Designing a minibinder for a phage tail assembly chaperone-like protein

The target is a phage tail assembly chaperone-like domain-containing protein, and the sequence used here may be one domain of it.

Target sequence: MAKLRVLTKEERIRRAWAALRAERNRRLADADWIVVRAYERGEPVPEEWANYRQALRDLPGILTDEQVLAGDVPWPVRPDETTKEKIGGGAP

The binder is a minibinder of 90 residues, and the first parent sequence is the starting design.

Starting binder sequence: HVEVEFEEKELKAPIVEALIESDGEKYLFAIRLGKKRTITMYREYDDGALEYLDTVDLDDRDAIIRMASENTGGDEDIIEALEVLLDLLN

The target presents a short strand, Ala2 to Val6, followed by a helix that carries Lys9, Arg12, Arg15, Ala16, Ala18 and Ala19. A second helix brings Glu66, Val68, Leu69 and Ala70 close by. The site is therefore mixed: a strand edge that can pair, greasy patches, and several positive charges. In the starting model, binder strands 1 and 2 both form backbone hydrogen bonds with the target strand. Binder Val84 and Leu85, on helix 3, pack against target Leu4, and binder Glu44 forms a salt bridge with target Arg15.

Both the structures and the binding outcomes below are computed, and no experiment has tested them. Each candidate carries one edit to the parent sequence, which is the best design so far.

Binder residue 17 sits in strand 2. What should we expect from glutamate 17 to phenylalanine, which trades a negative charge for an aromatic ring?

Prediction: the candidate outperforms the parent sequence in silico, and the edit is carried forward. Glu17 paired with target Leu7 through the backbone, packed on Leu7 and Arg12, and formed a salt bridge with Arg12. Phe17 keeps the pairing and the packing, and extends to target Arg15 and Ala16. Binder Glu10 now forms a salt bridge with Arg12, so that charge is still answered. The larger nonpolar surface probably accounts for the gain.

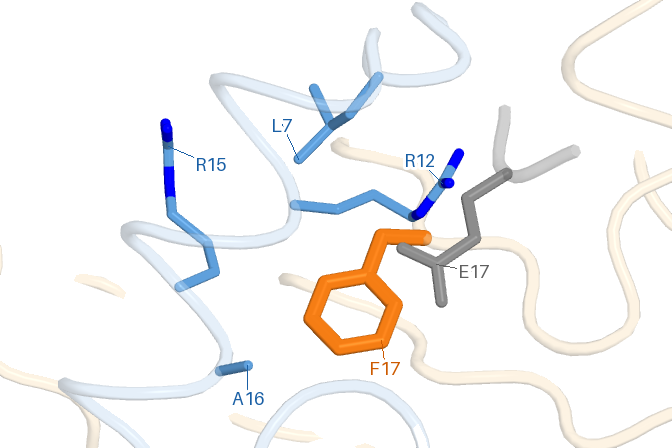
Glutamate 17 to phenylalanine, with the old side chain in gray, the new one in orange, and target residues Leu7, Arg12, Arg15 and Ala16 in blue. The close-ups each come from a single predicted structure, whose polar contacts are dashed; the text goes by what most predictions agree on, which may be fewer bonds.

Two residues earlier in the same strand is an isoleucine. How does isoleucine 15 to tyrosine fare, adding a ring and a hydroxyl group?

Prediction: this edit is predicted to strengthen binding, and it joins the parent sequence. Ile15 packed only on target Ala70. Tyr15 packs on Glu66, Leu69 and Ala70, forms a hydrogen bond with Glu66, and makes another to Arg12 through its own backbone. A side chain both aromatic and polar seems to suit this mixed patch.

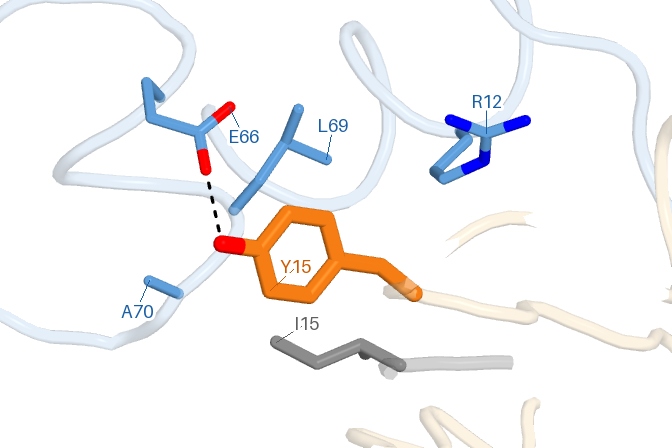
Isoleucine 15 to tyrosine, shown with target residues Arg12, Glu66, Leu69 and Ala70.

Binder residue 32 lies in strand 3. What follows from arginine 32 to glutamate, a reversal of charge?

Prediction: the candidate ranks lower than the parent sequence, which stays unchanged. The side chain of Arg32 hydrogen-bonds to the backbone of target Leu69 and Ala70 and packs on Ala70. Glu32 has no lasting contact with the target, and binder Tyr15 no longer packs on Glu66. The shorter, oppositely charged side chain is likely a poor substitute here.

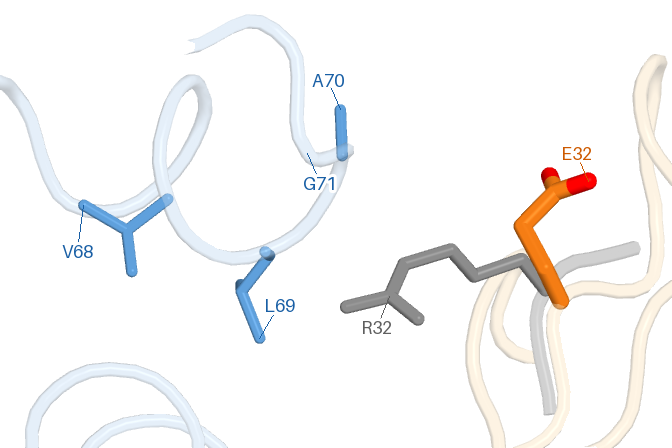
Arginine 32 to glutamate, shown with target residues Val68, Leu69, Ala70 and Gly71.

On binder helix 3, how much does it matter to trim a nonpolar side chain, leucine 85 to valine?

Prediction: the candidate ranks about level with the parent sequence, and the edit is not kept. Both Leu85 and Val85 pack on target Leu4. Elsewhere, binder Glu44 gains packing on Arg15 while binder Ala18 loses its contact with Val6. A modest nonpolar side chain appears to be enough at this spot.

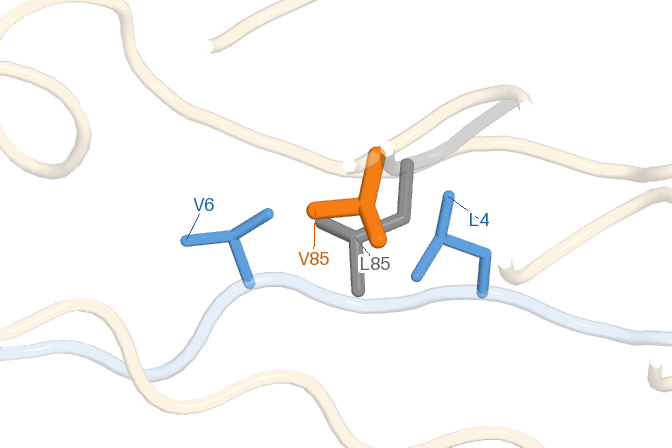
Leucine 85 to valine, shown with target residues Leu4 and Val6.

Return to strand 2 of the binder. Does phenylalanine 17 to leucine, which stays greasy but gives up the ring, hold its own?

Prediction: no, it ranks far lower, and Phe17 stays. Leu17 keeps the backbone pairing with target Leu7 and still packs on Leu7 and Arg12, but contact with Arg15 and Ala16 is gone. Binder Tyr15 also loses its packing on Glu66 and its hydrogen bonds with Glu66 and Arg12. The smaller side chain probably leaves part of the surface uncovered.

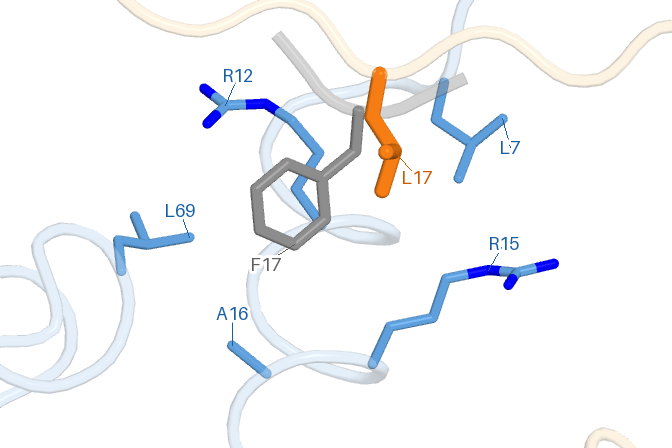
Phenylalanine 17 to leucine, shown with target residues Leu7, Arg12, Arg15, Ala16 and Leu69.

The first binder residue sits in a loop. What does histidine 1 to phenylalanine do?

Prediction: there is essentially no change in rank, and the parent sequence keeps His1. The histidine makes only glancing contact with target Met1 and Ala2, whereas Phe1 packs on Met1. This extra nonpolar contact, at the very end of both chains, seems to be worth little.

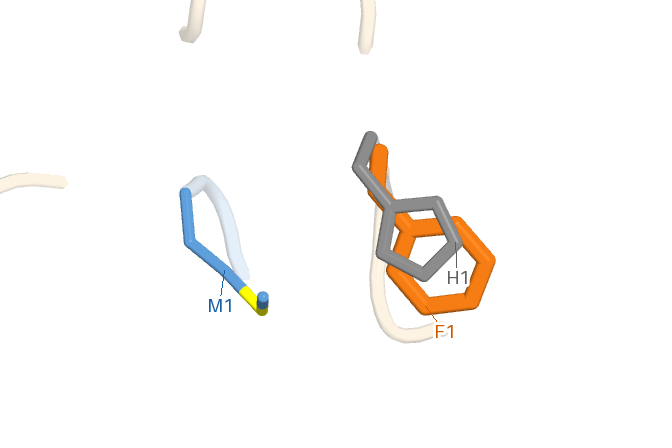
Histidine 1 to phenylalanine, shown with target residue Met1.

Binder residue 33 is in a loop next to strand 3. What is the effect of leucine 33 to lysine, greasy to positively charged?

Prediction: the candidate ranks higher, and Lys33 becomes part of the parent sequence. Neither Leu33 nor Lys33 has a steady contact with the target, and no other contact changes. The contacts therefore do not explain the improvement.

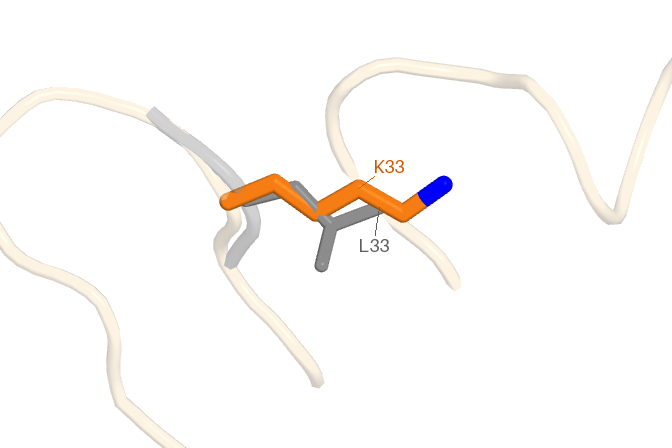
Leucine 33 to lysine, where no target residue is close enough to be drawn.

Isoleucine is branched closer to the backbone than leucine. Is phenylalanine 17 to isoleucine a workable swap?

Prediction: it underperforms the parent sequence by a wide margin in silico, so Phe17 remains. In the current parent, Phe17 packs on target Leu7, Arg12, Arg15, Ala16 and Leu69. Ile17 retains only Leu7 and Arg12, along with the backbone pairing to Leu7. Binder Tyr15 again loses Glu66, and binder Ala18 loses Val6. As with leucine, lost size and aromatic surface are the likely cause.

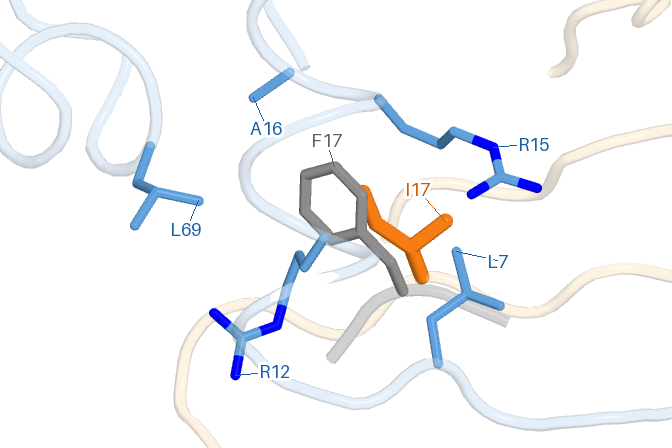
Phenylalanine 17 to isoleucine, shown with target residues Leu7, Arg12, Arg15, Ala16 and Leu69.

Now for its neighbor in strand 2. Can tyrosine 15 to leucine do the same job without a ring or a hydroxyl?

Prediction: the edit is predicted to weaken binding and is dropped. Tyr15 hydrogen-bonds with target Glu66 and packs on Glu66, Leu69 and Ala70. Leu15 packs on Arg12 and Leu69 instead. Binder Phe17 loses Leu69 and binder Leu50 loses Arg15, although Arg32 gains a hydrogen bond to the backbone of Ala70. A purely nonpolar side chain has nothing to offer the polar Glu66, which may be the main cost.

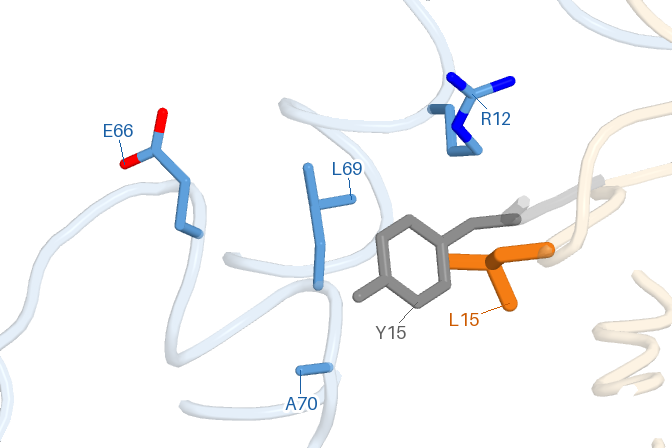
Tyrosine 15 to leucine, shown with target residues Arg12, Glu66, Leu69 and Ala70.

What about tyrosine 15 to isoleucine, the residue that the starting design carried?

Prediction: this candidate also ranks below the parent sequence, and Tyr15 stays. Ile15 packs on target Arg12, Leu69 and Ala70, so much of the greasy contact survives, but both the hydrogen bond and the packing with Glu66 disappear. Binder Phe17 loses Leu69, and binder Arg32 loses its packing on Ala70. The missing polar group again looks like a reasonable explanation.

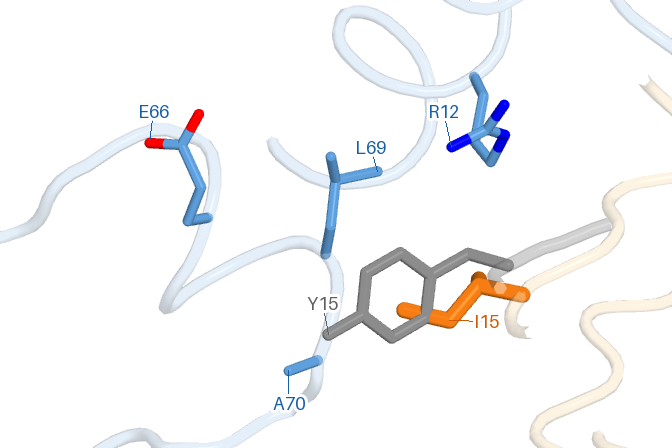
Tyrosine 15 to isoleucine, shown with target residues Arg12, Glu66, Leu69 and Ala70.

Further along strand 2, what comes of isoleucine 20 to tyrosine, a clear increase in size?

Prediction: the candidate underperforms in silico, and Ile20 is retained. Ile20 packs on target Leu4, while Tyr20 packs on both Ala2 and Leu4. Yet binder Val84 loses Leu4, binder Phe17 loses Leu69, and the side chain of binder Asp77 loses its hydrogen bond to the backbone of Met1. The bulkier ring may gain its own contacts at its neighbors' expense.

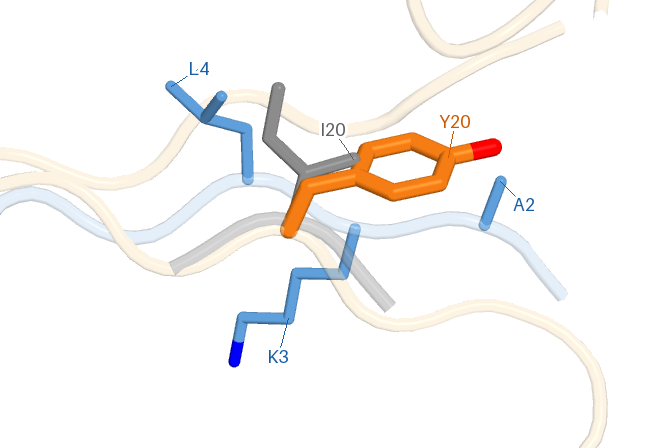
Isoleucine 20 to tyrosine, shown with target residues Ala2, Lys3 and Leu4.

If a ring is useful at position 15, is a larger one better? Consider tyrosine 15 to tryptophan.

Prediction: it ranks far lower than the parent sequence, which is left as it was. Trp15 packs only on target Leu69, without the Glu66 and Ala70 contacts of Tyr15, and binder Phe17 loses Leu69. Aromatic character alone is evidently not enough in the model; tyrosine's size and hydroxyl together may be what fits.

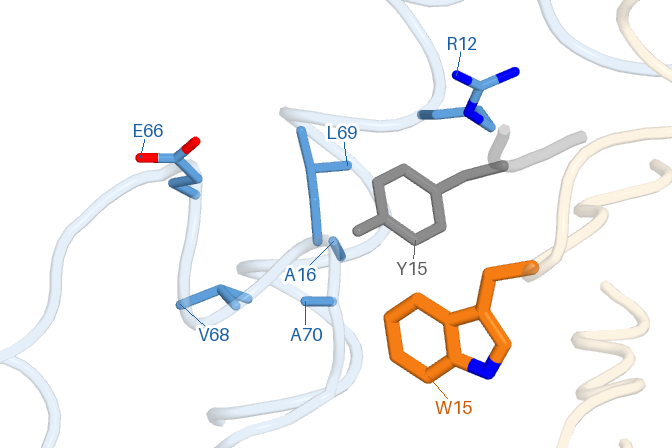
Tyrosine 15 to tryptophan, shown with target residues Arg12, Ala16, Glu66, Val68, Leu69 and Ala70.

Binder helix 3 has a small residue facing the target strand. What does alanine 81 to glutamate change?

Prediction: binding is predicted to weaken, and Ala81 stays. Ala81 makes only slight contact with target Ala2 and Leu4; Glu81 packs on both. Meanwhile binder Glu3 loses its backbone hydrogen bonds with those same two residues, and binder Val4 loses its packing on Leu4. A larger, charged side chain is probably unwelcome beside this nonpolar stretch.

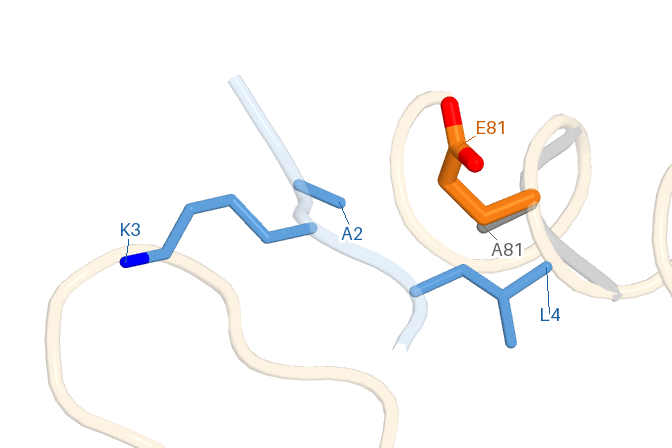
Alanine 81 to glutamate, shown with target residues Ala2, Lys3 and Leu4.

In strand 5 of the binder, how does leucine 50 to threonine turn out, with a smaller and more polar side chain?

Prediction: the candidate ranks far below the parent sequence, so Leu50 is kept. Leu50 packs on target Arg15, Ala18 and Ala19, whereas Thr50 only grazes Ala19. Binder Glu10 loses its salt bridge with Arg12, and binder Tyr15 loses Glu66. Less nonpolar surface against the alanines is the likely root of it.

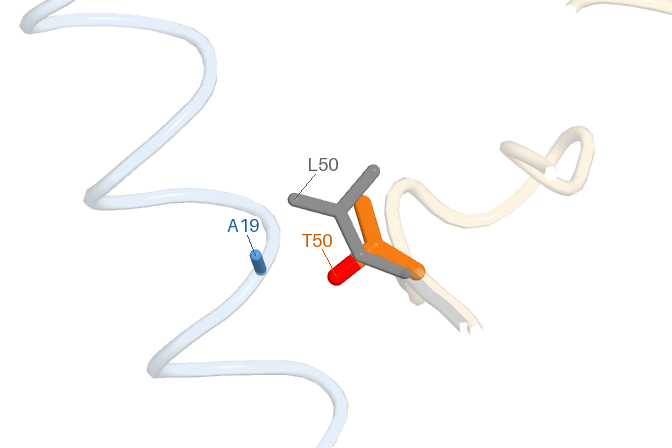
Leucine 50 to threonine, with the old binder laid onto the new pose and target residue Ala19 drawn.

Some charges matter and some do not. Which kind is removed by glutamate 21 to glutamine, in strand 2?

Prediction: the two rank about the same, and the parent sequence keeps Glu21. Before and after, residue 21 pairs with target Lys3 backbone to backbone, and no other contact changes. The side chain's charge seems to contribute little here.

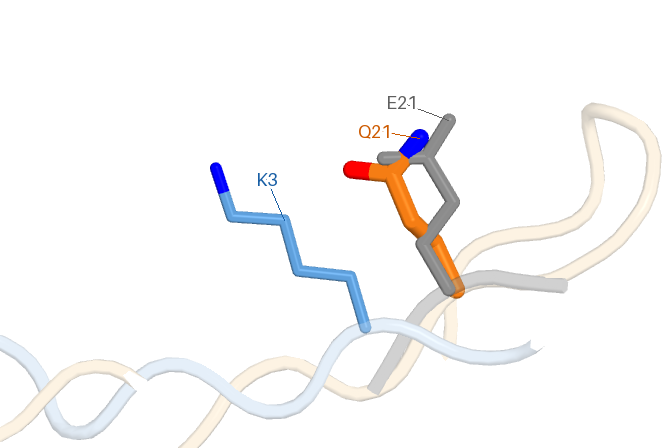
Glutamate 21 to glutamine, shown with target residue Lys3.

Near the start of the binder, in strand 1, what does valine 2 to glutamate bring?

Prediction: the candidate ranks lower, and Val2 remains. Val2 lies lightly against target Ala2 and Leu4, and Glu2 touches only Ala2, just as lightly. Binder Asp77 gains packing on Met1, while binder Phe17 loses Leu69. A charge beside nonpolar residues may be unfavorable, though these small shifts explain the result only in part.

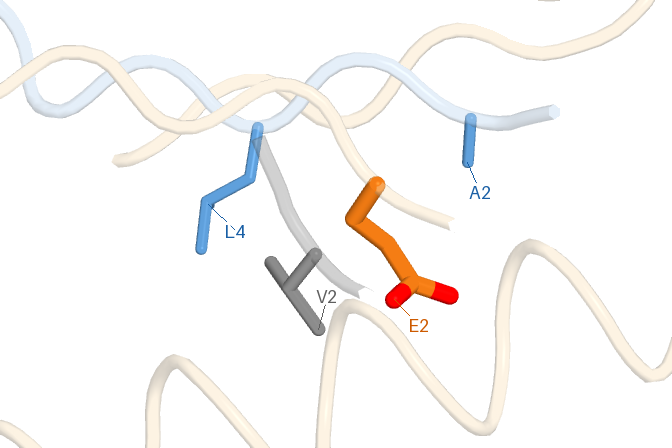
Valine 2 to glutamate, shown with target residues Ala2 and Leu4.

Binder residue 55 is in strand 5. What is the consequence of threonine 55 to proline?

Prediction: the edit is predicted to weaken binding, and Thr55 stays in the parent sequence. Neither residue has a steady contact with the target. Binder Arg32 gains packing on Gly71, but binder Leu50 loses Arg15. Proline cannot donate a backbone hydrogen bond, so it may disturb the strand, although the contacts do not show this directly.

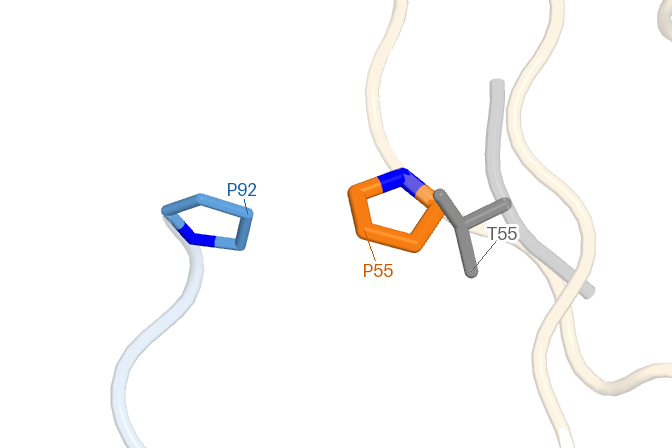
Threonine 55 to proline, shown with target residue Pro92.

The overall best design is thus the parent sequence with phenylalanine 17, tyrosine 15 and lysine 33, and it is predicted to rank far above the starting design.

Final binder sequence: HVEVEFEEKELKAPYVFALIESDGEKYLFAIRKGKKRTITMYREYDDGALEYLDTVDLDDRDAIIRMASENTGGDEDIIEALEVLLDLLN

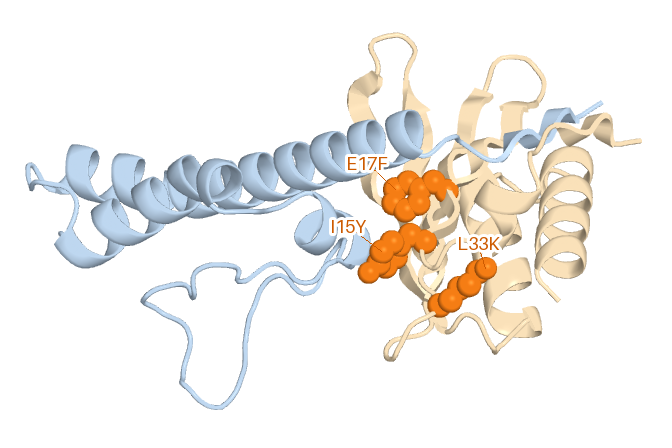
The whole final complex, with the target in pale blue, the binder in pale orange, and the side chains that differ from the start as orange spheres.

What, then, does this target want from a binder? The predictions favor an aromatic anchor at position 17. Phenylalanine covers target Leu7, Arg12, Arg15, Ala16 and Leu69, and glutamate, leucine and isoleucine all rank lower. Position 15 favors tyrosine, which packs on Leu69 and Ala70 while hydrogen-bonding with Glu66; leucine, isoleucine and tryptophan each lose the Glu66 contacts and rank lower.

Around these two, the predictions favor leucine at position 50, against target Arg15, Ala18 and Ala19, and arginine at position 32, whose side chain reaches the backbone of the second target helix. Against the target strand, they favor modest nonpolar side chains: isoleucine at 20, alanine at 81 and valine at 2. Position 85 accepts leucine or valine equally well. Backbone pairing with the target strand runs through the final model, and the edit at 81 that disrupts part of it ranks lower.

The things to avoid are smaller side chains at 17, a lost polar partner for Glu66 at 15, a negative charge at 32, added bulk at 20, and glutamate at 2 or 81. Proline at 55 is also disfavored, for reasons that are less clear. Positions 1 and 21 tolerate the edits tried. Lysine at 33 is favored over leucine, but without a contact to explain it, that preference is better treated as an observation than as a rule.